# Nanobody substitutions against a Holophaga monooxygenase

The target is an antibiotic biosynthesis monooxygenase from Holophaga.

Target sequence: MIAIVANLHARPGEAPGLEAALRTMVRESCQEPGTLAYGFCREGDAFVVTEYYADESACKAHSEGPALKAFFGKAAPLLADAPVIFQAPLVDGFGFGAPKAH

Starting nanobody, numbered sequentially along its chain: QVQLVESGGGLVQAGGSLRLSCAASGSTISKYTMGWYRQAPGKERELVAAIISIIDFPYYADSVKGRFTISRDNAKNTVYLQMNSLKPEDTAVYYCAASDGARRRRYWGQGTQVTVSS

The two are predicted to dock like this:
Amino acid sequence: MIAIVANLHARPGEAPGLEAALRTMVRESCQEPGTLAYGFCREGDAFVVTEYYADESACKAHSEGPALKAFFGKAAPLLADAPVIFQAPLVDGFGFGAPKAH
Amino acid sequence: QVQLVESGGGLVQAGGSLRLSCAASGSTISKYTMGWYRQAPGKERELVAAIISIIDFPYYADSVKGRFTISRDNAKNTVYLQMNSLKPEDTAVYYCAASDGARRRRYWGQGTQVTVSS
């Protein structure tokens, strides 16, 4: 299982648009078989995305997939800076086997 | 801890091309979001292009999309910026940056000057 934490920062006044793009990303990621969980938080212009994948193959399928490409097409002009990612194998956790609902 | 050294800047005529290189040492670049930033005189530093760590996904500012290409060579621990169809507005100091999400730090190179004459 692979975990990702992504940090995004919206330009002033652009946070609502970035939130809308991330809501679309949540719906699209829900359709990906190997994506176990995908969610985000917002505080002002700061966004944190938390992601969990079954394995490296599932993570690669998401990173090369159309949903992520479409997201960056919409989000690029809204970002104050490049996204910054932390990815690692999950050491321990629970709650990742639940059925998706979107 | 990672050190970044830019090269490949210079003087070029409008419509010309340049390729910038960013050689990294002290750490592998694959774990960082690698970016190119530029700063013109009297202006704020701006993001030009980035390769997002791990997913190797390129991201471009609208002003350079279709003209600039960012790439990464992990074997050489080097990031490139291919700049085509250069304009006088592209004149700036170009900086390479490595962003470490685990340590919440950004490391900068010293910059390389790009000057586009009309």

All structures and outcomes here are model predictions, and experiments might show different effects on binding.

## CDR contacts around target F72 and P83

Trial 1 makes T33->V in CDR1, where threonine hydrogen-bonds to the backbone of target P83. The variant scores far below the starting design, which remains the incumbent. No reliable pose emerges. Valine lacks the hydroxyl, and the starting interface may depend on that bond.

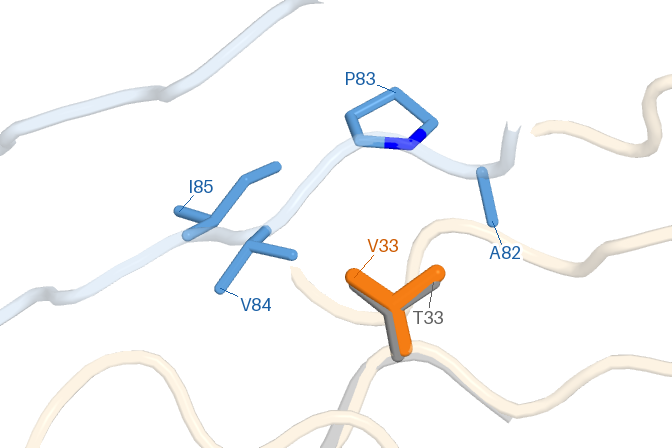
T33->V beside target A82 to I85, with the old side chain gray, the new one orange and target residues blue. These views use one predicted model apiece and draw its polar contacts as dashes; the discussion ignores those that don't recur across predictions.

Trial 2 combines I52->L and F57->L in CDR2 with S99->A and R106->L in CDR3. I52 rests on target F72, P83 and I85, F57 on K69 and F72, and S99 on V84, while R106 forms a salt bridge with D81. The modelled interface deteriorates sharply, leaving the binding mode uncertain. Losing the charge pair is one possible cause among several.

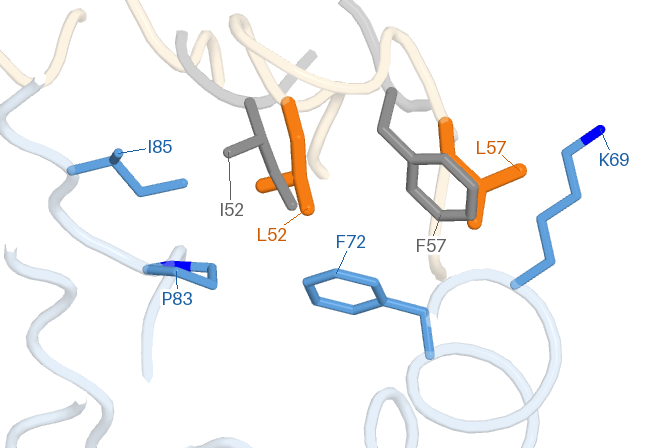
I52->L and F57->L with target K69, F72, P83 and I85.

Trial 3 tests G101->I, at a CDR3 glycine that only grazes target V84, I85 and F86. It scores far below the incumbent and cannot be placed reliably. The loop may need glycine's small size or backbone freedom.

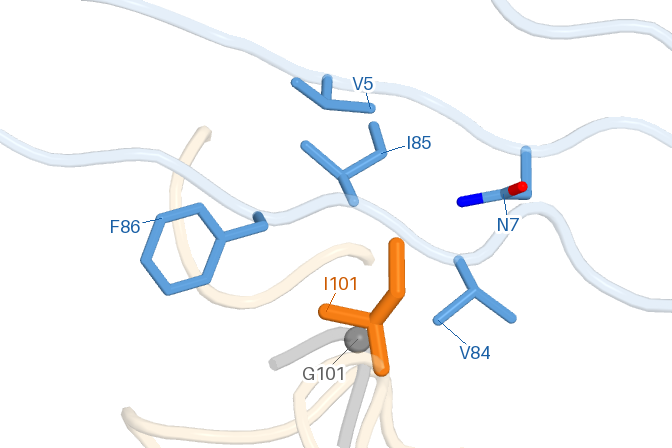
G101->I near target V84, I85 and F86.

Trial 4 pairs S53->Q, at a CDR2 position without lasting target contact, with F57->Y, whose original ring lies against target K69 and F72. The modelled interface deteriorates. With no dependable pose, neither substitution can be singled out.

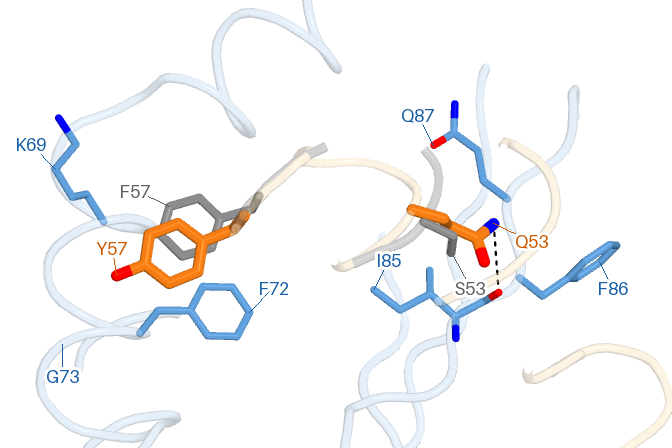
F57->Y and S53->Q with target K69, F72 and I85 to Q87.

Trial 5 brings together I54->P, I55->L, F57->M and G101->V. In CDR2, I54 touches target Q87, I55 meets S63 and F72, and F57 meets K69 and F72; G101 skims V84 to F86. The result scores far below the incumbent, and its placement is unresolved. Proline may distort CDR2, though replacing G101 could be enough.

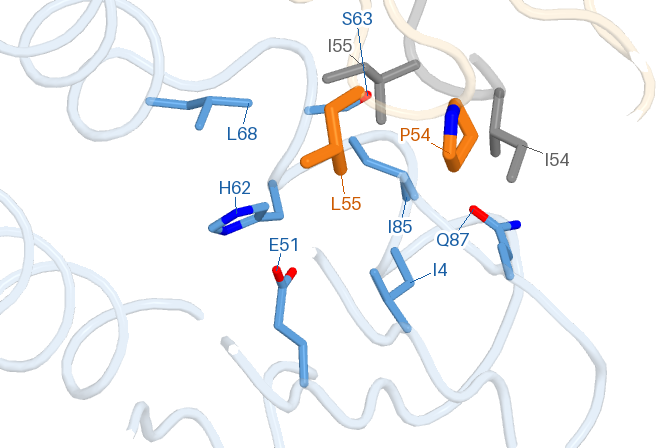
I55->L and I54->P near target S63, L68, I85 and Q87.

Trial 6 makes A50->W, I54->D and Y59->L in CDR2, plus G101->W. A50 brushes target A82, I54 touches Q87, and G101 skims V84 to F86. Y59 lies on A76 and L79 and hydrogen-bonds to the A76 backbone. The modelled interface deteriorates greatly, with no trustworthy pose. Tryptophans at formerly tiny positions may cause crowding, but their effects are not separated from the rest.

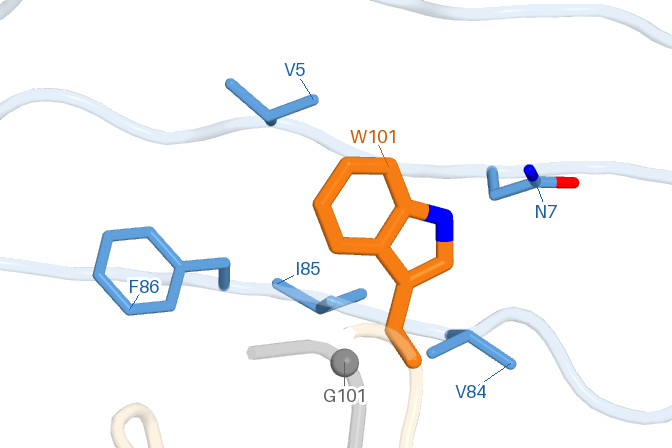
G101->W with target V5, N7 and V84 to F86.

## CDR3 and the target's strands

Trial 7 tries R104->W, replacing a CDR3 arginine that has no consistent target contact. The modelled interface improves, and this variant becomes the incumbent. W104 lies across target V5, N7, V84 and F86, probably burying a largely hydrophobic strand surface that suits a broad ring better than a charge. Binder Y37 and R106 gain hydrogen bonds to the target's A82 backbone, and R106 packs against D81, while I52 loses contact with P83 and I85.

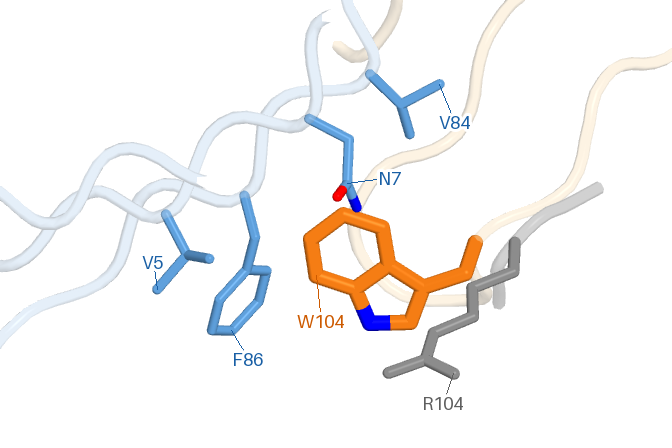
R104->W with target V5, N7, V84 and F86.

Trial 8 follows with W104->F, changing the ring that covers target V5, N7, V84 and F86. Phenylalanine scores below tryptophan. It retains only N7, suggesting that the smaller ring cannot span this patch.

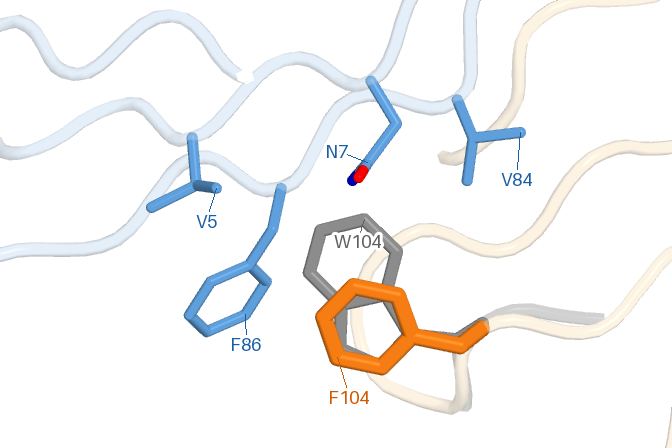
W104->F with target V5, N7, V84 and F86.

## CDR2 and the helix around target F72

Trial 9 makes F57->W, where the incumbent's phenylalanine leans on target F72. The modelled interface deteriorates. W57 reaches K69 as well, and binder I52 regains P83 and I85. However, Y37 loses its bond to the A82 backbone, Y59 leaves P83, and R106 no longer packs against D81. The bulkier ring may shift the binder at the expense of these contacts.

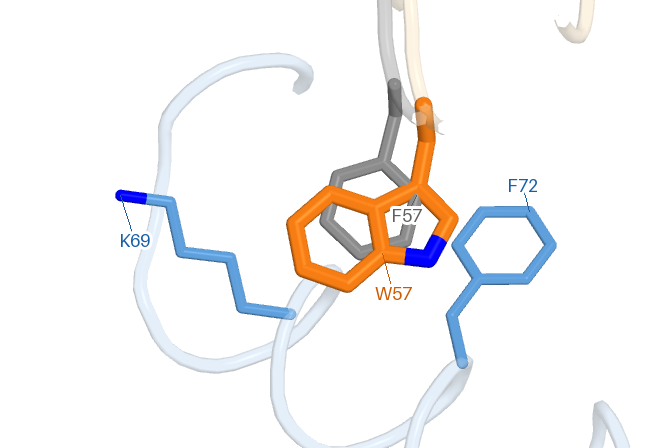
F57->W beside target K69 and F72.

Trial 10 combines I54->L and Y59->G. I54 contacts target I85 and Q87, and Y59 covers A76, L79 and P83. The pair scores far above the incumbent and takes its place. L54 keeps Q87, G59 merely brushes F72 and A76, and binder A50 now settles against A82. Removing tyrosine may allow a closer fit, but the contacts hardly explain so large a gain, and neither substitution is tested alone.

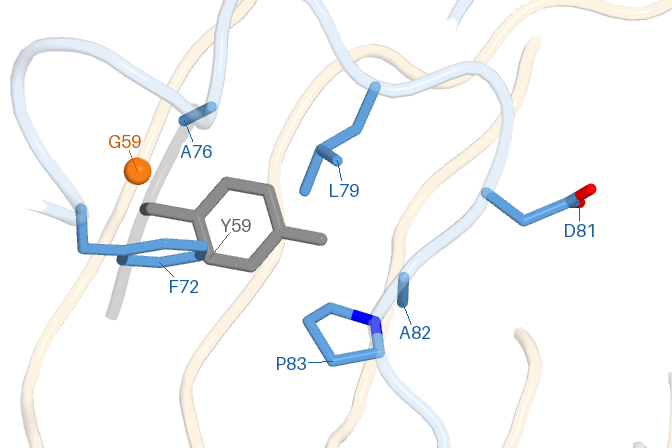
Y59->G with target F72, A76, L79 and D81 to P83.

## The target's D81 loop and adjoining strand

Trial 11 makes A50->D, I52->T, S99->G and R106->M. A50 contacts target A82, I52 meets F72, P83 and I85, and S99 touches V84. R106 packs and forms a salt bridge with D81, and bonds to the A82 backbone. The modelled interface deteriorates severely, and no credible pose results. Removing a positive charge while adding a negative one near D81 is plausibly unfavorable, as is reducing hydrophobic packing.

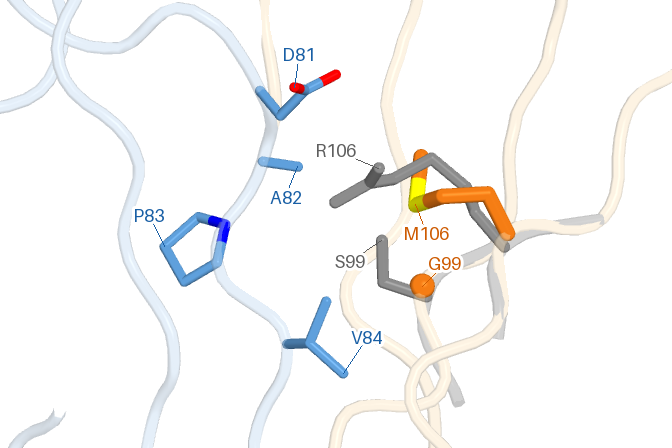
R106->M and S99->G, laid onto the earlier design's pose, with target D81 to V84.

Trial 12 pairs W104->I with R106->Y, replacing the ring over target V5, N7, V84 and F86 and the arginine that holds D81 and the A82 backbone. This variant scores below the incumbent. I104 only grazes V84. Y106 keeps the A82 bond and touches V84, but the salt bridge is gone. Binder S99 gains a bond to the P83 backbone, while Y37 loses its D81 bond and L54 leaves Q87. Reduced strand coverage and the missing charge could both contribute.

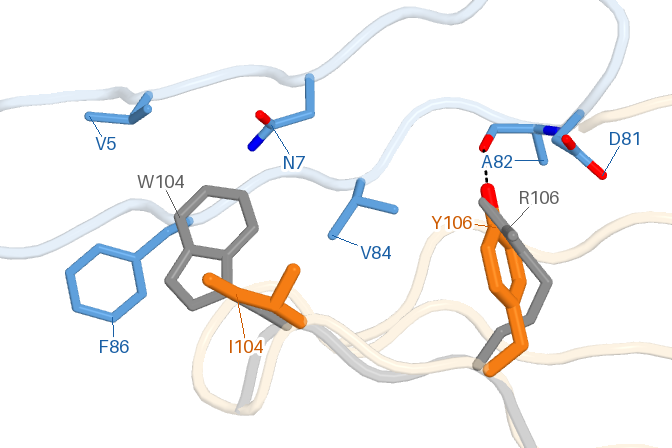
R106->Y and W104->I with target V5, N7, D81, A82, V84 and F86.

## Between the target's helices and strands

Trial 13 combines T33->V, A50->M, S53->V and F57->Y. In the incumbent, T33 rests on target P83, A50 on A82, and F57 on L68, K69 and F72, while S53 brushes I85. The modelled interface improves, and all four substitutions are carried forward.

V33 contacts target A82, P83 and I85, and M50 reaches F72, A76, L79 and A82. Y57 keeps the ring's packing and adds a hydrogen bond to the S63 backbone. V53 makes no lasting contact, and binder L47, L54 and I55 lose A82, Q87 and S63, respectively. Fuller hydrophobic packing and the new bond may explain the gain, though no substitution is isolated.

T33->V and F57->Y fare poorly in trials 1 and 4, so context seems to matter. Here T33 no longer has its hydrogen bond to lose, and M50 occupies surface that Y59 once covered.

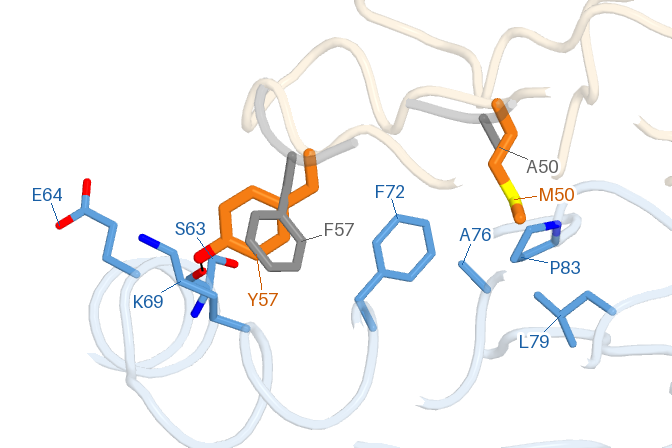
F57->Y and A50->M with target S63, K69, F72, A76 and L79.

Trial 14 tests G59->A, where glycine sits lightly against target F72 and A76. Alanine scores below the incumbent. It only brushes A76, while binder Y57 loses its S63 bond, V33 leaves A82 and L47 leaves A80. New contacts from L47 to A82, M50 to P83 and I55 to S63 apparently do not compensate. Even a methyl group may alter how the binder sits.

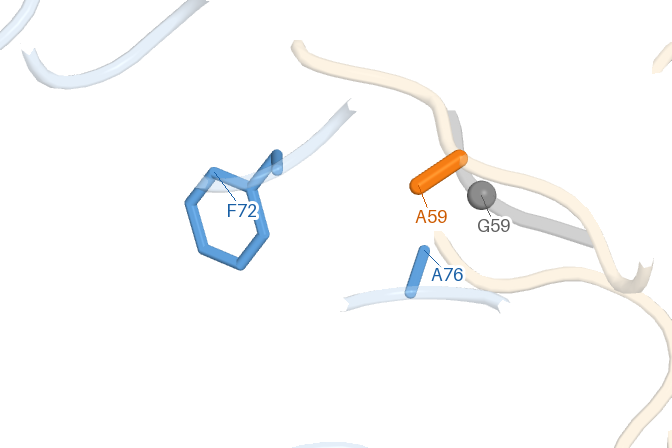
G59->A beside target F72 and A76.

Trial 15 makes V33->I, I52->F, I55->N and G101->Y. V33 contacts target A82, P83 and I85, and I52 contacts F72. I55 skims S63 and L68, and G101 skims V84 to F86. The modelled interface deteriorates markedly.

New contacts do appear. Y101 packs against target I85 and Q87 and makes backbone bonds with F86 and Q87, F52 adds L68, N55 bonds to the S63 backbone, and binder E46 pairs with R11. Meanwhile I33 loses A82, Y57 loses L68 and its S63 bond, and S99 leaves V84. The larger side chains may displace better-fitting contacts.

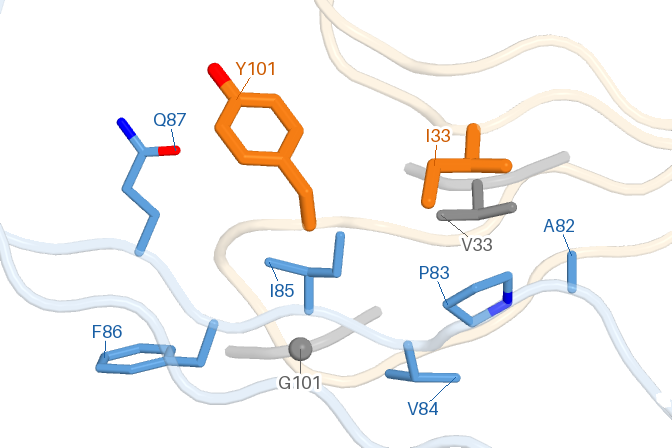
V33->I and G101->Y along target A82 to Q87.

Trial 16 makes G101->W alone, at the glycine skimming target V84 to F86. It scores far below the incumbent. W101 packs against I85 and F86, so the contacts do not explain the loss. As in trial 3, the loop may need glycine's compactness or flexibility.

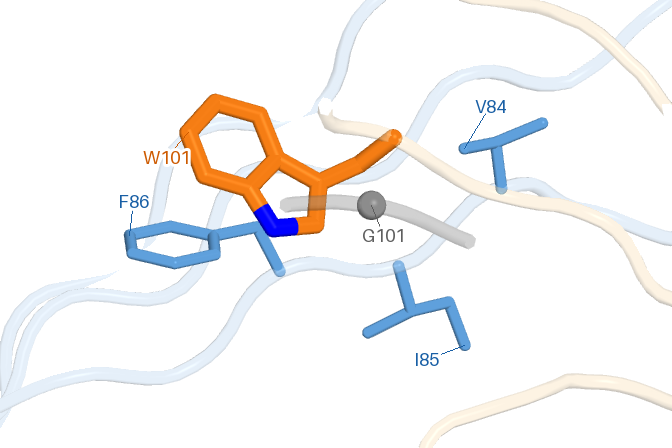
G101->W with target V84, I85 and F86.

## The interface as a whole

The best design comes from trial 13. It scores far above the start, has a confidently predicted interface, and carries T33->V, A50->M, S53->V, I54->L, F57->Y, Y59->G and R104->W.

Final sequence: QVQLVESGGGLVQAGGSLRLSCAASGSTISKYVMGWYRQAPGKERELVAMIIVLIDYPGYADSVKGRFTISRDNAKNTVYLQMNSLKPEDTAVYYCAASDGARWRRYWGQGTQVTVSS

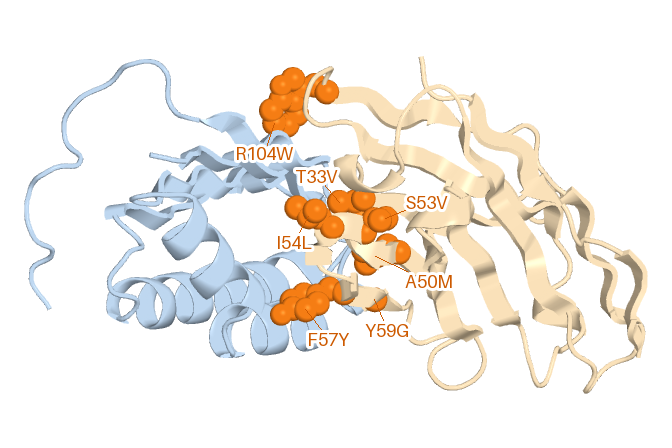
The final complex, with the target pale blue, the binder pale orange and side chains that differ from the start as orange spheres.

The predictions favor tryptophan at binder position 104, covering target V5, V84 and F86. They favor hydrophobic side chains between helix and strand: V33 against A82, P83 and I85, M50 against F72, A76, L79 and A82, and I52 against F72. Y57 supplies a ring for L68, K69 and F72 and a hydroxyl for the S63 backbone. The support for V33, M50 and Y57 applies to them as a group, in a design that already has G59 and W104.

At target D81 and the A82 backbone, the models favor keeping polar partners, the positively charged R106 and framework Y37. Binder L47 contacts target R11, A80 and D81, and the small S99 rests on V84.

The predictions argue against replacing G101, adding even a methyl to G59, shrinking W104 or putting tryptophan at position 57. Removing R106 also looks risky, although it is only tested alongside other substitutions.